# A minibinder on the helical face of a Dyella DUF3077 protein

The surface covered by this binder belongs to a DUF3077 domain-containing protein from Dyella. It is mostly helical, with leucine, alanine, valine and methionine side chains interspersed among polar and charged ones. The 92-residue binder meets it chiefly through its second and third helices.

Target sequence: MNEKANGAWLTLNTSYYAAPIGNPLTLLDDSYLLLERAHGIVQLMREALQLSPCIDAHALTLALKGVETLMEMSAGSAEEAHVRLAQIGDGWVASQ

Starting binder: RRRRRRRRLRRRRRRNRGGALVAIANLATGLSALIDELIEIFEEAIEAAEEEEDDEEESEEEKEERKEFIAELTEGIADLLELQERLEEFAQ

Backbone model:
């Protein structure tokens, strides 16, 4: 199996980037939203751990892995936006 | 007054392109800072799990689950450090 295609989403054992052709500004908006969501979850996890050190280990592991996924998606979106700005720098200006 | 609006629009467009490049740098910085925060949480969770090792009432199944938890968080830290390195290269 060379590829695990599940729409536009990553598998948990594989990270790949399959962003469609699009405006780099949209990718930056996505990156920001993903970062903000990851940050909010991190803040909730920090507060929860301070209030109850006996949090379900399985649930905590799933939440931490979810945050990692959001951060990878955020980083990937920003990296792709950077690539597209470099590739279409003249085109981005020319599009007015 | 029309000249003021035209100059403002031109500045907004040039600022939007420069703002996009600045936004990329700010995103990389923000992600790196969040990685630091998350690593601190992972380390605190690992430390707490390691302190539970002294609990004599822990079953063998519970010991194995704790070891898997620590191992998974340790792997997570390594993954986060790799992501942080990518962000540092990207931000240059």

All structures and binding changes described here come from computation, and none has been checked by experiment. Each variant is built on and compared with the reference, the best design up to that point.

## L83I

The predicted change in binding for L83I is a large decrease. Leu83, in the binder's third helix, rests against the target's Met71, and with isoleucine no reliable complex emerges. The two side chains are isomers, so branching next to the backbone may spoil the fit.

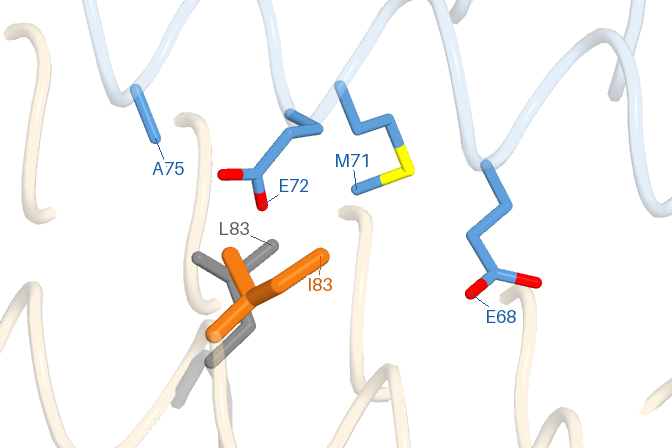
L83I beside target Glu68, Met71, Glu72 and Ala75, with the old side chain gray, the new one orange and target residues blue. Here and below, any dashes link polar atoms that lie close in one sampled model; the discussion ignores those that don't recur across predictions.

## R17F

Carrying R17F, the binder is predicted to interact about as strongly as the reference, and the substitution is not kept. In the second helix, Arg17 grazes the target's Gly89, while phenylalanine grazes Leu85. One marginal contact replaces another.

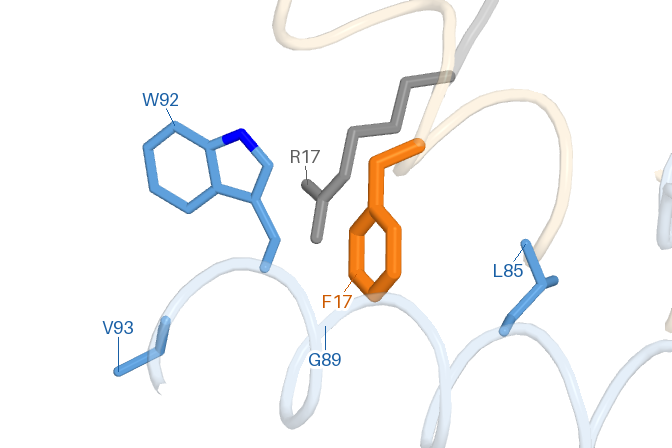
R17F with target Leu85, Gly89, Trp92 and Val93.

## L31A, E72S and F90Y

The modelled grip of this variant loosens sharply, and its placement becomes uncertain. In the reference, binder Leu31 lies among target Leu35, Met71, Ser74 and Ala75; binder Glu72 meets Thr61; and binder Phe90 covers Ala78, Glu79 and His82. Alanine could leave a cavity, but the three effects cannot be separated.

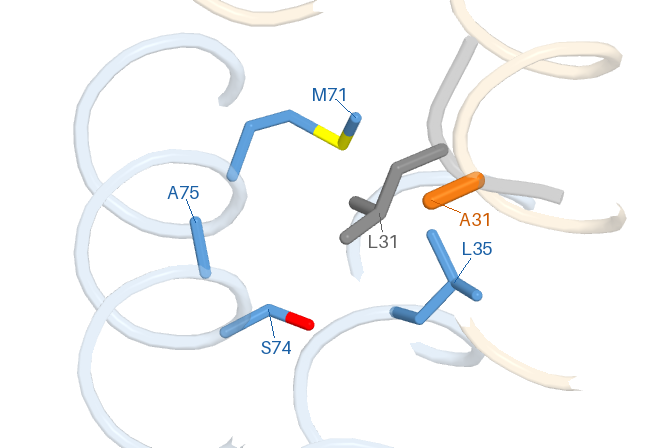
L31A with target Leu35, Met71, Ser74 and Ala75.

## E37K

For E37K, computed binding falls steeply. Glu37, in the binder's second helix, forms a salt bridge with target Arg46. Lysine would bring like charges together, a plausible reason why no dependable complex is found.

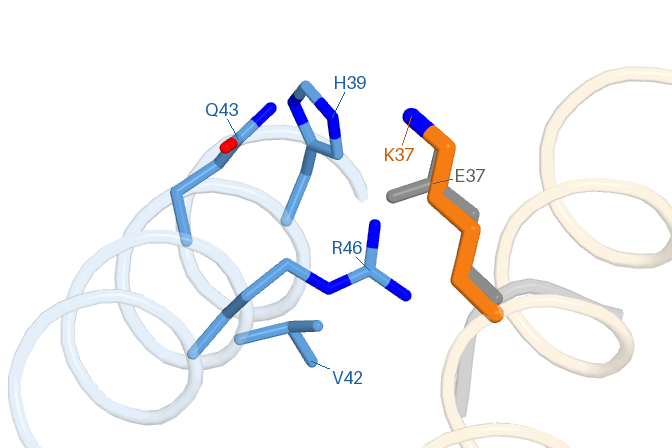
E37K with target His39, Val42, Gln43 and Arg46.

## E37N

With E37N, the expected interaction is far weaker than that of the reference. The shorter, neutral asparagine cannot form the salt bridge to target Arg46, and the binding mode is again unresolved. Repulsion alone therefore cannot explain both results; the acidic group itself appears to matter.

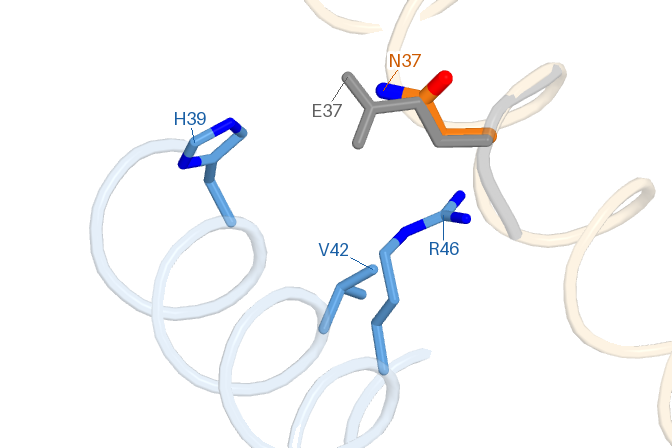
E37N with target His39, Val42 and Arg46.

## L34D, E40Q and F90Y

This variant's predicted hold is much looser, with no trustworthy arrangement of the chains. Binder Leu34 normally nestles among target Ala38, His39, Val42 and Met71, while binder Glu40 skims Arg46 and Phe90 meets the patch around Ala78. Burying aspartate is generally costly, though its share of this loss is unknown.

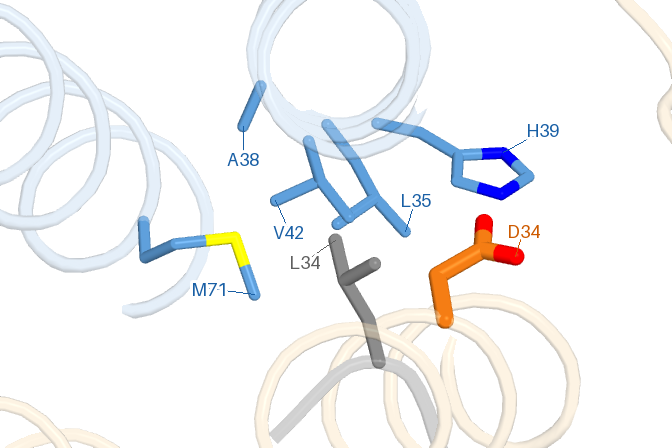
L34D with target Leu35, Ala38, His39, Val42 and Met71.

## L83R

The binding change computed for L83R is a large decrease. Arginine replaces the leucine against target Met71 with a long, charged side chain, and the complex cannot be placed reliably. Taken with L83I, this suggests a site sensitive to both shape and polarity.

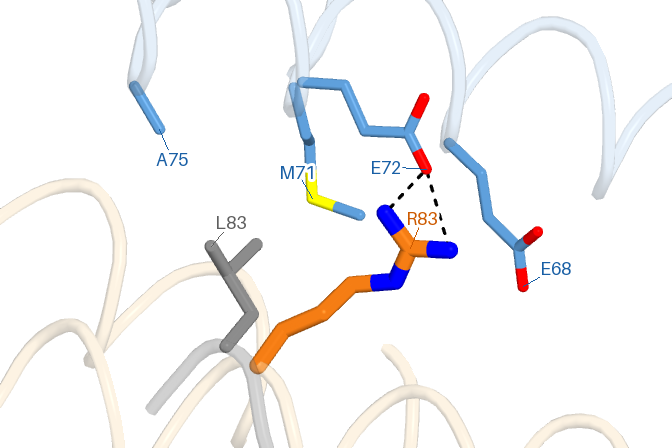
L83R with target Glu68, Met71, Glu72 and Ala75.

## E72L

Bearing E72L in its third helix, the binder forms a weaker predicted interaction than the reference. Leucine touches target Thr61 just as glutamate does. Elsewhere, however, binder Glu37 loses its salt bridge to Arg46 and binder Leu38 leaves Val67, hinting at a shift across the interface.

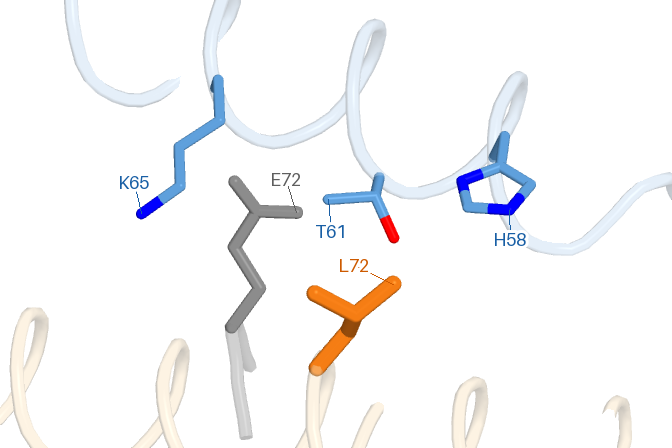
E72L with target His58, Thr61 and Lys65.

## L34M

The grip of the L34M variant is predicted to loosen. Methionine retains leucine's contacts with target Ala38, His39, Val42 and Met71 and also reaches Leu35, but the bridge from binder Glu37 to Arg46 disappears. The added contact apparently fails to compensate.

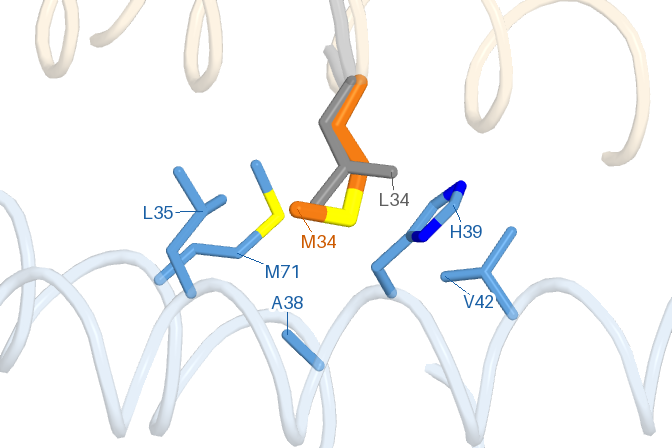
L34M with target Leu35, Ala38, His39, Val42 and Met71.

## L34H

For L34H, predicted binding drops greatly, leaving no credible bound structure. A rigid, polar ring replaces leucine in the largely nonpolar pocket by target Val42 and Met71. Every replacement tried here belongs to a poorer variant, suggesting that the pocket suits leucine's shape as well as its hydrophobicity.

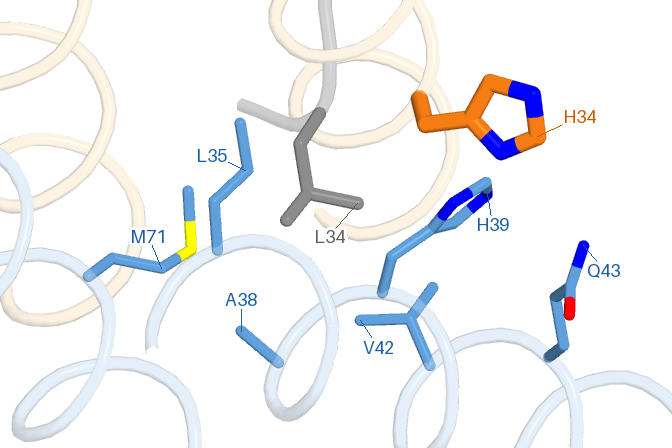
The L34H variant laid onto the earlier design's pose, with target Leu35, Ala38, His39, Val42, Gln43 and Met71.

## R17P, A20L and I24L

Carrying these second-helix substitutions, the binder is expected to interact more weakly than the reference. Pro17 meets target Trp92, where arginine only brushed Gly89. Leu20 keeps alanine's contact with Leu85, and Leu24 adds Ala78 to isoleucine's partners, Leu28 and His82. These contacts do not explain the decline.

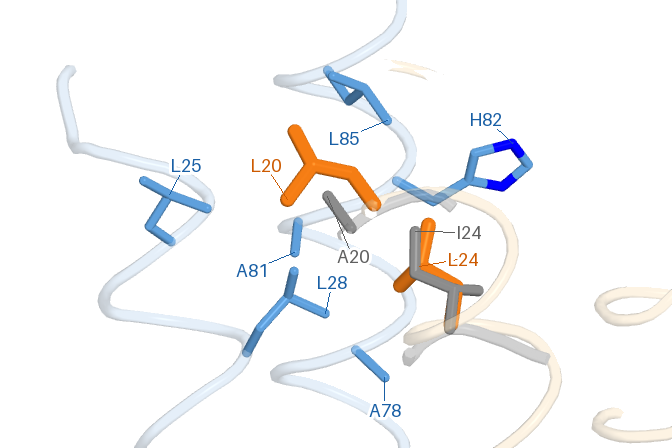
I24L and A20L with target Leu25, Leu28, Ala78, Ala81, His82 and Leu85.

## L38V, L73F and L83M

The computed grip of this variant slackens greatly. Binder residue 38 trades target Leu64 and Val67 for Met71, while residue 83 leaves Met71 for Glu72 and Ala75. Binder Phe73 settles against Thr61 and Leu64, the latter of which leucine only skimmed.

Elsewhere in the binder, Ile24 gains target Leu85, Glu37 gains a backbone hydrogen bond to Arg46, and Glu72 loses Thr61. The rearranged core may fit less well, but no single substitution can be blamed.

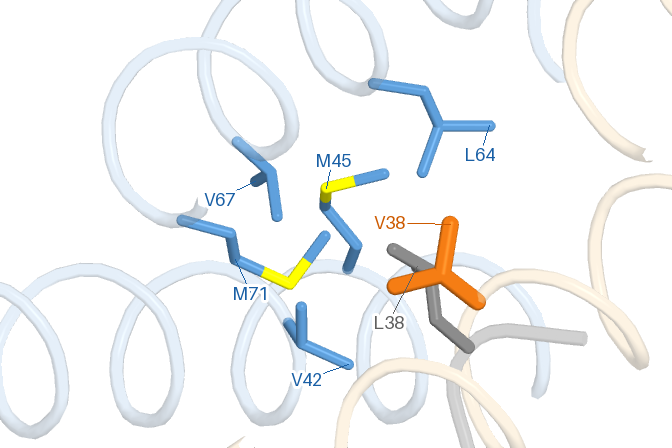
L38V with target Val42, Met45, Leu64, Val67 and Met71.

## R17K

The predicted change in binding for R17K is an increase. Where arginine merely brushes target Gly89, lysine lies against Leu85, hydrogen-bonds to the backbones of Leu85 and Ile88, and forms a salt bridge with Asp90. Binder Leu21 also gains Leu85, while binder Glu72 loses Thr61.

Both side chains are positive, so geometry is the likely difference: lysine's compact amino group seems to fit where the target's helix gives way to a loop, and phenylalanine could offer no such bonds. This variant becomes the reference.

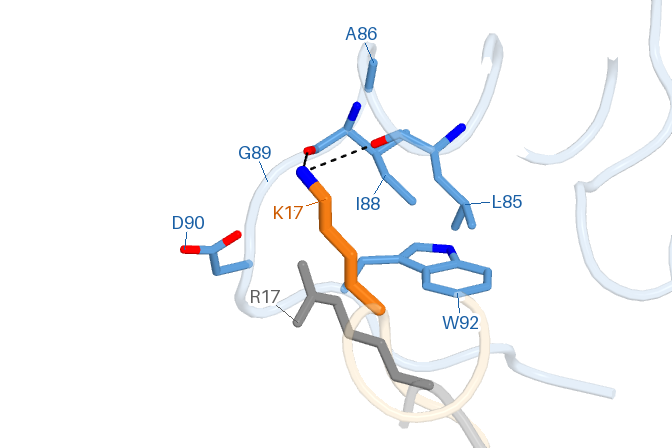
R17K, with the old binder laid onto the new pose, beside target Leu85, Ala86, Ile88, Gly89, Asp90 and Trp92.

## N16R

With N16R in a binder loop, the modelled interaction is weaker than that of the reference. Asparagine grazes target Trp92, and arginine grazes Leu25 instead. Binder Lys17 loses its hydrogen bond and packing with target Leu85, and binder Leu21 also leaves that residue. The substitution probably unsettles the neighboring anchor.

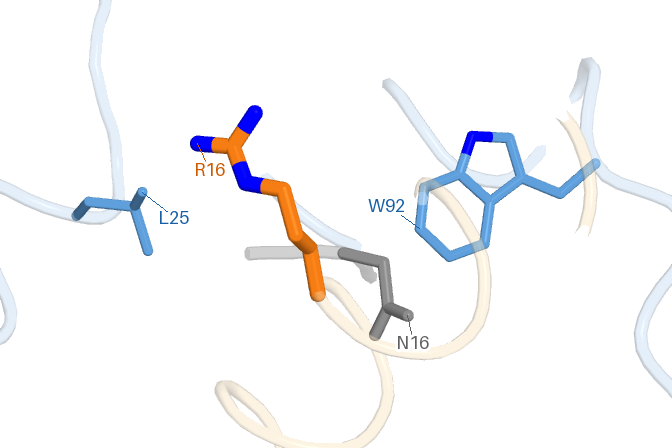
N16R with target Leu25 and Trp92.

## F42M

The grip of the F42M variant is predicted to tighten. In the second helix, methionine contacts target Leu64 as phenylalanine does, and binder Leu38 gains contact with Leu64 relative to the reference. A slimmer, flexible side chain may let the helices settle together. F42M joins R17K in the new reference.

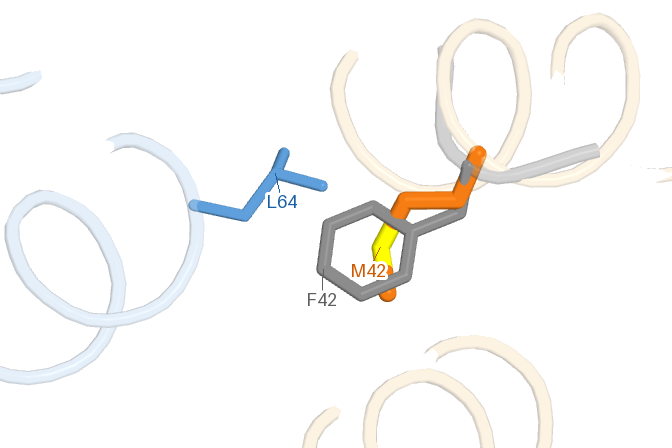
F42M with target Leu64.

## R15H, L27Y and F90I

Computed binding increases with this combination, and all three substitutions are carried forward. Binder Tyr27 keeps leucine's contacts with target Ser31 and Tyr32 and extends to Leu35, Ser74 and Ala78. It hydrogen-bonds to Ser74 and to the backbones of Ser74 and Ala75, while its own backbone bonds to Tyr32. Binder Leu31 gives up Ser74 and Ala75.

Binder His15 preserves arginine's backbone pairing with target Ala94 and adds contact with Leu25, while Ile90 retains phenylalanine's partners. Tyrosine's ring and hydroxyl look well suited to their partly polar site, but no variant isolates their contribution.

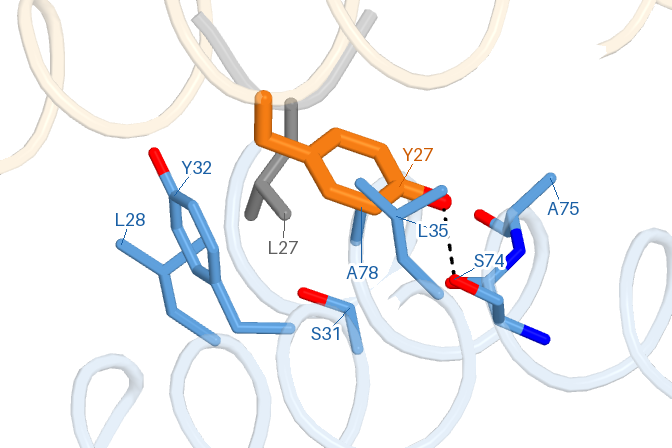
L27Y with target Leu28, Ser31, Tyr32, Leu35, Ser74, Ala75 and Ala78.

## A23Y

Carrying A23Y, the binder has a weaker predicted interaction than the reference. The backbone of Ala23, in the second helix, hydrogen-bonds to target Tyr32, whereas Tyr23 makes only glancing contact. Binder His15 also loses its pairing with Ala94. The larger ring may push this end of the binder out of position.

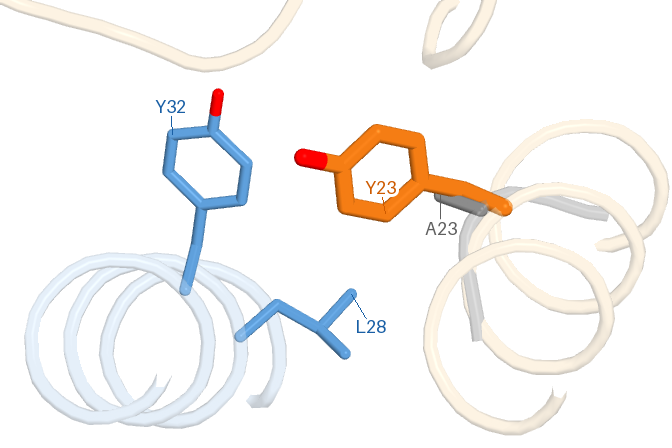
A23Y with target Leu28 and Tyr32.

## The resulting design

The best design combines R15H, R17K, L27Y, F42M and F90I. It is predicted to bind far better than the starting binder, with a confidently modelled interface.

Final binder: RRRRRRRRLRRRRRHNKGGALVAIANYATGLSALIDELIEIMEEAIEAAEEEEDDEEESEEEKEERKEFIAELTEGIADLLELQERLEEIAQ

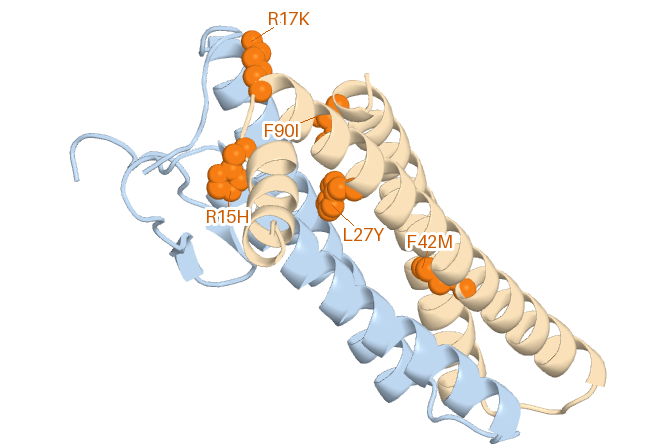
The whole final complex, with the target pale blue, the binder pale orange and side chains that differ from the start as orange spheres.

## What the target wants

The predictions favor a closely fitted hydrophobic core: binder Leu31, Leu34, Ile35, Leu38 and Leu83 around target Met71, with Met42 against Leu64. Single substitutions argue most directly for keeping leucine at 34 and 83.

Around that core, they favor glutamate at binder position 37 for target Arg46, lysine at 17 for Asp90 and the nearby backbone, and small alanine at 23 beside Tyr32. Binder Tyr27, His15 and Ile90 are supported only as a set.

The predictions disfavor polar or differently branched side chains in the core, loss of the acid at 37, arginine at 16 and leucine at 72. An extra local contact is a poor guide when the same substitution costs an established interaction elsewhere.